# A nanobody against a DUF1508 domain-containing protein

The target was a DUF1508 domain-containing protein from Sphingomonadales.

Target sequence: MASNGPVKPFLIQKDDNGNFRLTVRTTRYNSIGYPIVSSKLQDEVFETQSAAKSFARKNFNAEAGEYATK

Starting nanobody, numbered sequentially: QVQLVESGGGLVQAGGSLRLSCAASGRTSSIFITAWFRQAPGKEREFVAAVNLFGYTNYADSVKGRFTISRDNAKNTVFLQMNSLKPEDTAVYYCAARLGPNFGSSARDYDYWGQGTQVTVSS

Every structure and binding effect here was predicted by computer rather than measured.

## 1. Phe54 to Leu and Phe103 to Leu

We began with two binder aromatics, each swapped for leucine. Phe54, in CDR2, lay against the target's Val24, Lys40 and Phe60. Phe103, in CDR3, touched target Thr26 and Arg28 and hydrogen-bonded to Thr27, backbone to backbone.

The pair was evaluated for binding, and the prediction was strongly unfavorable. No reliable pose emerged. Leucine lacks a broad, flat face, so either swap may have cost packing.

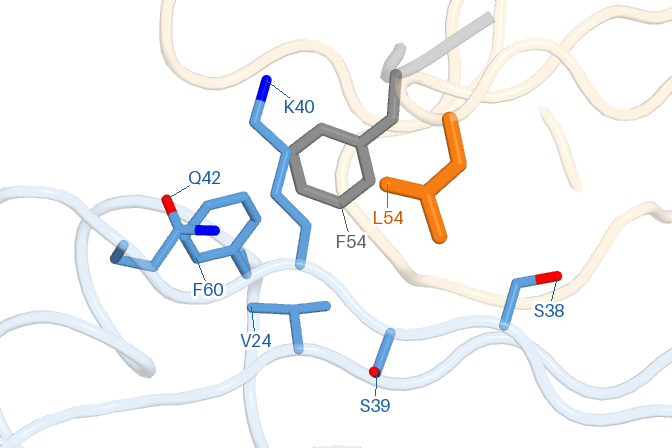
Phe54 to Leu near target Val24, Lys40 and Phe60, with the old side chain gray, the new one orange and target residues blue. The close-ups each come from a single predicted structure, whose polar contacts are dashed; the description keeps to bonds found in a majority of the models.

## 2. Leu99 to His and Asp109 to Ile

Both swaps fell in CDR3, where Leu99's backbone hydrogen-bonded to target Asn61 and Asp109 rested against target Ala2.

Affinity was estimated to be far below that of the working design, still the starting sequence. The complex could not be placed confidently, which left the cause open.

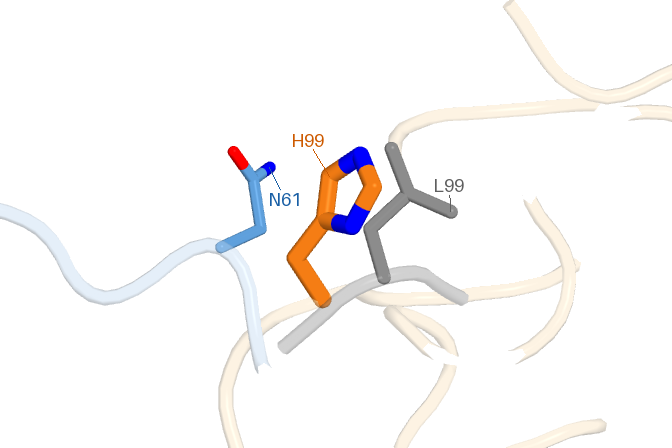
Leu99 to His beside target Asn61.

## 3. Asn102 to Ser and Gly104 to Ser

Now consider two serines in CDR3. Asn102 touched target Ala2 and Thr27 and hydrogen-bonded to the latter's backbone, while Gly104 only grazed Ala2.

These swaps tended to worsen predicted binding sharply, leaving no trustworthy pose. Perhaps serine was too short to make Asn102's bond.

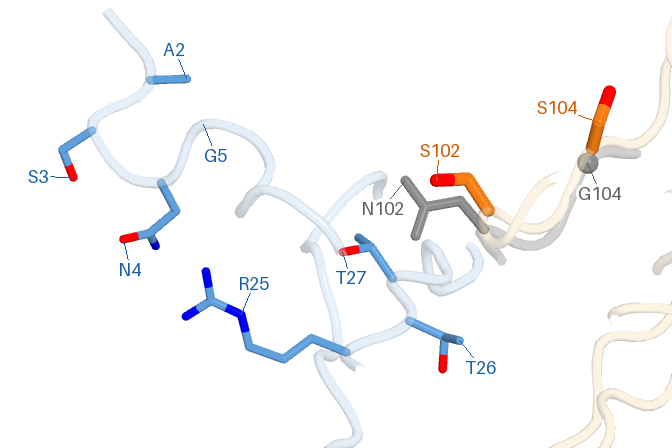
Asn102 to Ser and Gly104 to Ser near target Ala2, Thr26 and Thr27.

## 4. Leu53 to Met and Phe103 to Leu

Leu53, in CDR2, leaned on Phe60 in the target's helix, and Phe103 lay along the target's Thr26 to Arg28 strand.

The computed call was strongly unfavorable, again without a dependable pose. The swap at 103 was shared with step 1, which made it a suspect, though the more flexible methionine could also have mattered.

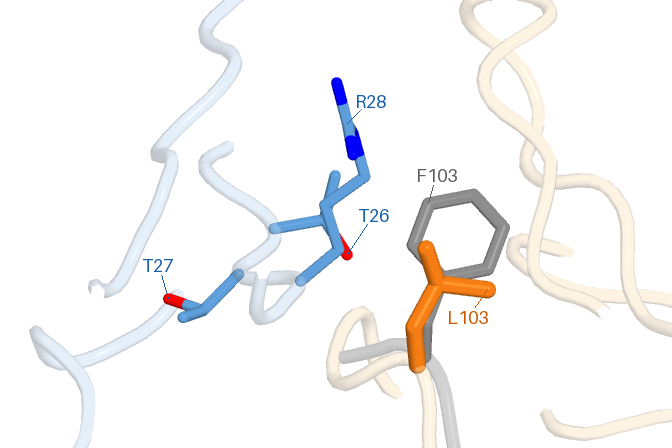
Phe103 to Leu beside target Thr26, Thr27 and Arg28.

## 5. Ser29 to Arg and Pro101 to Val

The binder's Ser29, in CDR1, brushed target Asn59. Pro101, in CDR3, sat against target Pro9 and Phe10.

Affinity was estimated to be higher, and this became the working design. Arg29 still only brushed Asn59 and Val101 met the same two partners, so the contacts did not explain the gain. Valine may have freed the backbone while keeping a small hydrophobic group there.

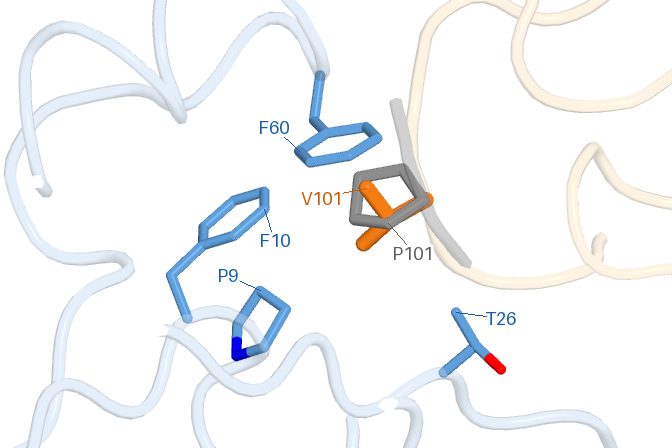
Pro101 to Val near target Pro9 and Phe10.

## 6. Tyr56 to Phe

Consider removing a single hydroxyl. Tyr56, in CDR2, rested on target Ser38 and hydrogen-bonded to the backbone of Ser39.

The swap improved predicted binding and was carried forward. Phe56 lay against both serines without that bond, and binder Asn102 also lost a hydrogen bond to target Ala2's backbone. The ring apparently mattered more than the hydroxyl, whose bond may not have repaid the cost of shedding water.

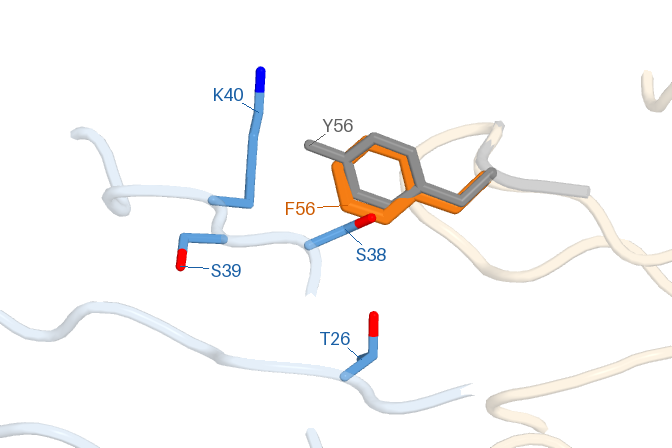
Tyr56 to Phe beside target Ser38 and Ser39.

## 7. Phe103 to Leu

Here the swap came alone. Phe103 was touching target Arg28 and pairing its backbone with Thr27.

The predicted effect was unfavorable. Leu103 kept the backbone bond but lost Arg28, and the pose shifted. CDR2 gained contacts with target Phe10 and Thr26, while the binder let go of Lys40 and CDR1 lost its hold on Phe60 and Asn61. An aromatic face can stack against arginine, which leucine probably could not match.

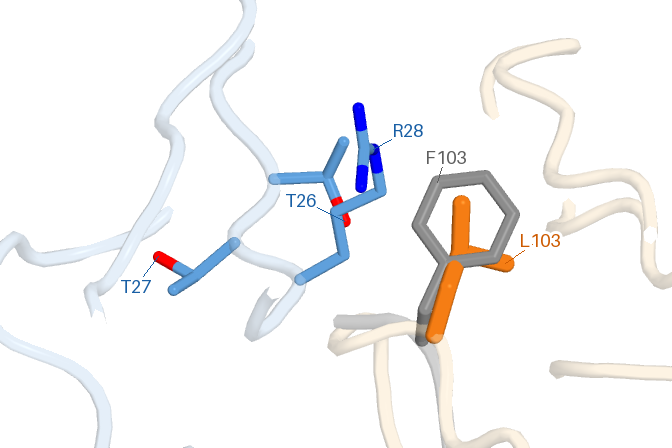
Phe103 to Leu alongside target Thr27 and Arg28.

## 8. Phe56 to Met and Arg98 to Glu

Phe56 covered target Ser38 and Ser39, and Arg98, in CDR3, had only a glancing contact with target Ala2.

Estimated affinity was far below the working design's, and no credible pose was found. Either losing the ring or reversing the charge could have been responsible.

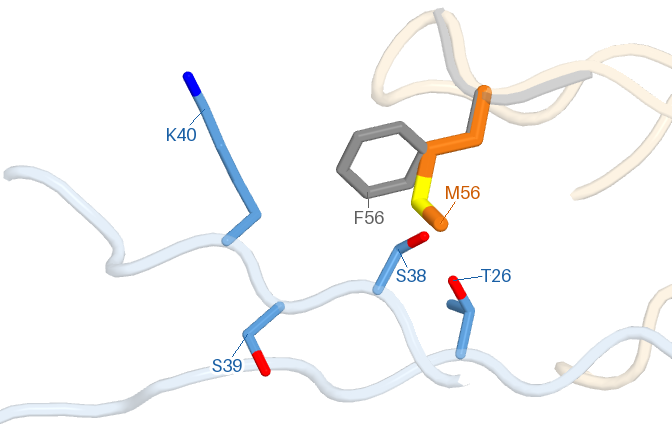
Phe56 to Met, laid onto the earlier design's pose, near target Ser38 and Ser39.

## 9. Leu53 to Ile and Gly104 to Ser

Consider next two modest changes, at Leu53, against target Phe60, and at Gly104, which skimmed target Ala2.

Together they improved predicted binding, and both joined the working design. Ile53 stayed on Phe60, and Ser104 had no lasting target contact. Either might have steadied its loop. With serine tolerated here, the swap at Asn102 looked the likelier cause in step 3.

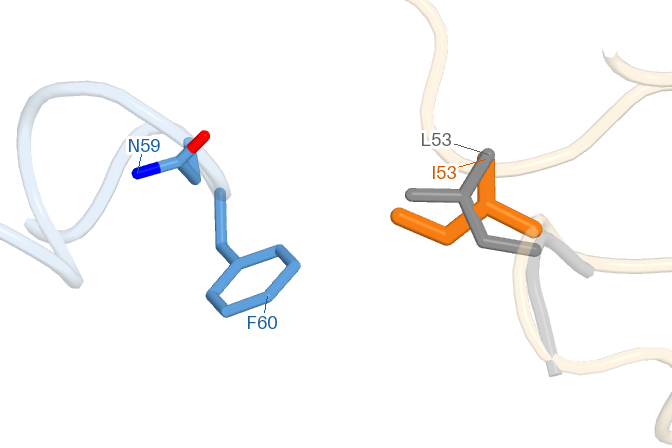
Leu53 to Ile near target Asn59 and Phe60.

## 10. Asn52 to Ala and Val101 to Pro

Asn52, in CDR2, lightly touched target Thr26, and Val101 rested on target Pro9.

The computed verdict was strongly unfavorable. Ala52 made no steady contact. Pro101 kept Pro9 and added a backbone hydrogen bond to Thr26, but neighboring Asn102 stopped packing against target Thr27. Proline's rigidity may have disturbed the loop, although the alanine could have contributed.

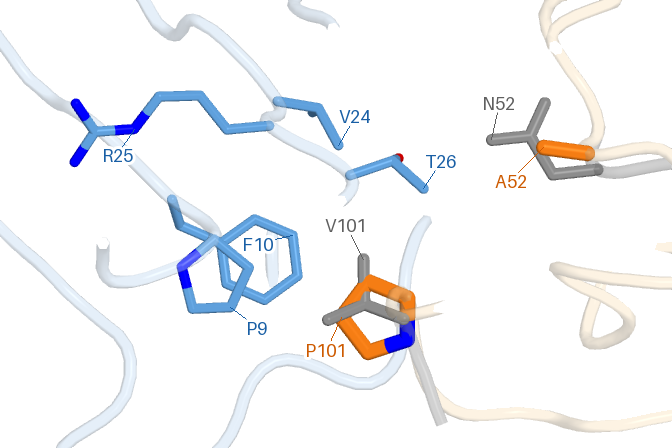
Val101 to Pro and Asn52 to Ala near target Pro9 and Thr26.

## 11. Asn58 to Tyr and Val101 to Pro

Asn58, in CDR2, met target Arg28, while Val101 sat on target Pro9.

Affinity was estimated to be lower than the working design's. Tyr58 stayed with Arg28, and Pro101 touched both Pro9 and Phe10. Those contacts offered no explanation, but proline was common to this loss and the previous one.

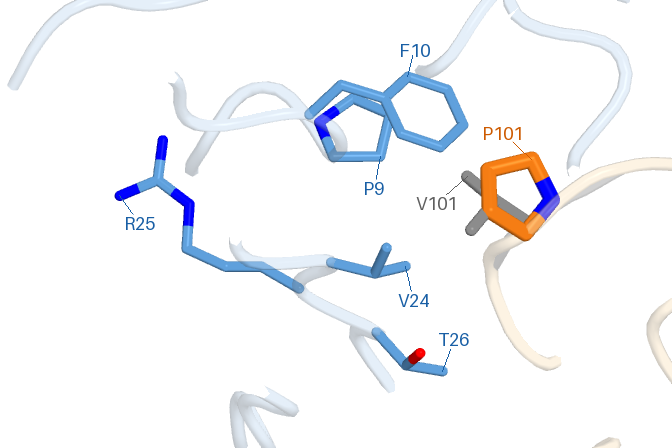
Val101 to Pro near target Pro9 and Phe10.

## 12. Asn58 to Tyr and Phe103 to Leu

Consider changing two binder residues that both touched target Arg28: Asn58 and Phe103, the latter also backbone-bonded to Thr27.

Predicted binding worsened greatly, and the pose became too uncertain to read. Leucine had already hurt on its own, and a new ring at 58 evidently did not compensate.

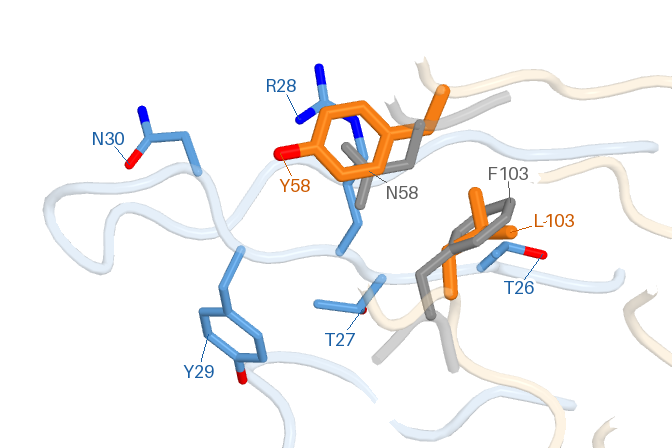
Phe103 to Leu and Asn58 to Tyr around target Thr27 and Arg28.

## 13. Asn58 to Tyr and Gly100 to Ser

This step paired Asn58, still against target Arg28, with Gly100, a CDR3 residue without a steady target contact.

The predicted call was unfavorable. Tyr58 kept Arg28 and even hydrogen-bonded to the backbone of target Tyr29, while Ser100 found no stable partner. Possibly the loop needed glycine's flexibility, but the contacts could not tell us.

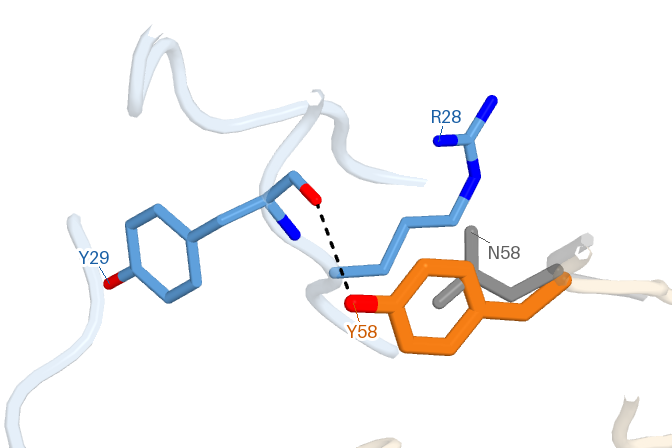
Asn58 to Tyr beside target Arg28 and Tyr29.

## 14. Ile33 to Thr and Asn58 to Tyr

Ile33, in CDR1, had no persistent contact with the target, and Asn58 lay against target Arg28.

Estimated affinity was higher, and both swaps entered the working design. Thr33 made no steady contact and Tyr58 stayed on Arg28, but the pose moved. Binder Phe54 traded Lys40 for Pro9 and Phe10, Phe32 traded Phe60 for Asn61, and Ser30 lost its backbone bond to Asn61. Thr33 may have helped the loops resettle. Tyr58 had accompanied losses with other partners, and neither swap was tested alone.

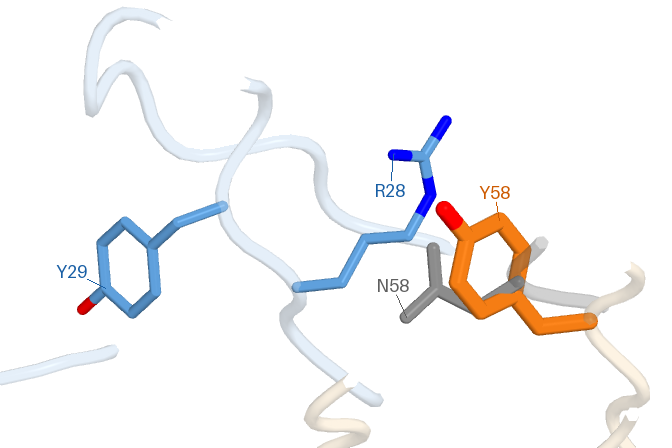
Asn58 to Tyr near target Arg28 and Tyr29.

## 15. Val101 to Pro and Phe103 to Leu

Consider these two CDR3 swaps in the shifted pose. Val101 now just brushed target Pro9, Arg25 and Thr26, while Phe103 rested on Thr26 and backbone-bonded to Thr27.

They worsened predicted binding substantially. Pro101 gained a backbone bond to Thr26 and Leu103 kept the one to Thr27, but packing was lost between position 103 and Thr26, and between binder Phe32 and target Asn61. Backbone bonds alone were apparently insufficient.

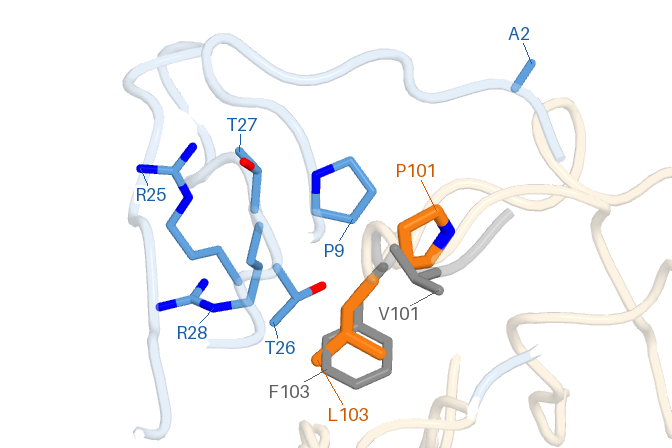
Phe103 to Leu and Val101 to Pro near target Pro9, Thr26 and Thr27.

## 16. Val101 to Pro and Ser106 to Gly

Val101 lightly touched target Pro9, Arg25 and Thr26, and Ser106, also in CDR3, had no steady partner on the target.

The computed effect was strongly unfavorable. Pro101 lay against Pro9 and backbone-bonded to Thr26, while Gly106 stayed unengaged. The pose shifted, restoring earlier CDR1 contacts but taking Phe54 off target Pro9 and Phe10, and Phe32 off Asn61. Altered CDR3 flexibility may have undone the previous fit.

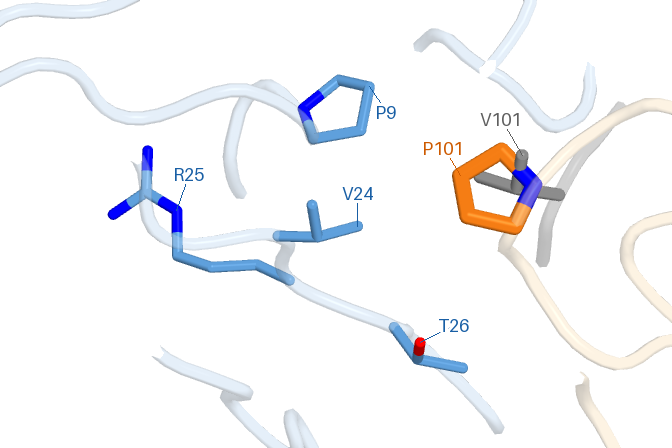
Val101 to Pro near target Pro9, Arg25 and Thr26.

## What this target wants

The best design came from step 14 and carried Arg29, Thr33, Ile53, Phe56, Tyr58, Val101 and Ser104. It was predicted to bind far better than the start, with a confidently modelled interface.

Final sequence: QVQLVESGGGLVQAGGSLRLSCAASGRTRSIFTTAWFRQAPGKEREFVAAVNIFGFTYYADSVKGRFTISRDNAKNTVFLQMNSLKPEDTAVYYCAARLGVNFSSSARDYDYWGQGTQVTVSS

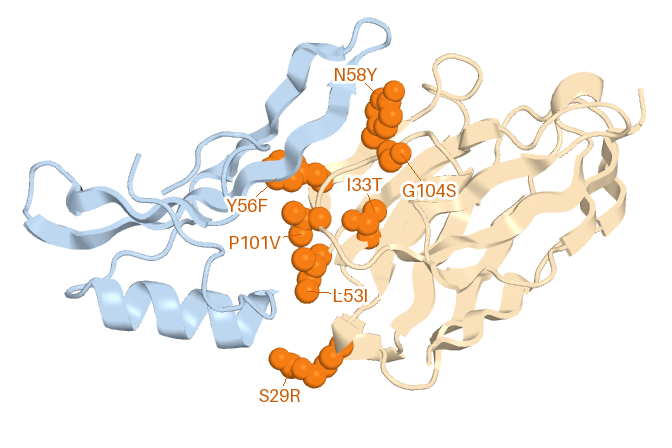
The final complex, with the target pale blue, the binder pale orange and side chains that differ from the start as orange spheres.

The predictions favored aromatic rings across the target's strands. Binder Phe54 covered Pro9, Phe10, Val24, Arg25 and Phe60, and Phe56 spanned Val24 to Thr26 and Ser38 to Lys40. Tyr58 met Arg28, and Phe103 rested on Thr26 while pairing its backbone with Thr27. Beside them, a branched hydrophobic side chain at 53 suited target Phe60.

Polar binder residues completed the modelled fit, with hydrogen bonds from Asn52 to Thr26, Asn102 to Thr27's backbone, and Arg29 to Asn61, which Phe32 also touched.

The clearest single-swap preferences were phenylalanine over tyrosine at 56 and over leucine at 103. The predictions also discouraged restoring proline at 101, which lost in every pairing, and, more tentatively, shrinking Asn52, Phe54 or Asn102. An extra hydrogen bond was no guarantee of better predicted binding.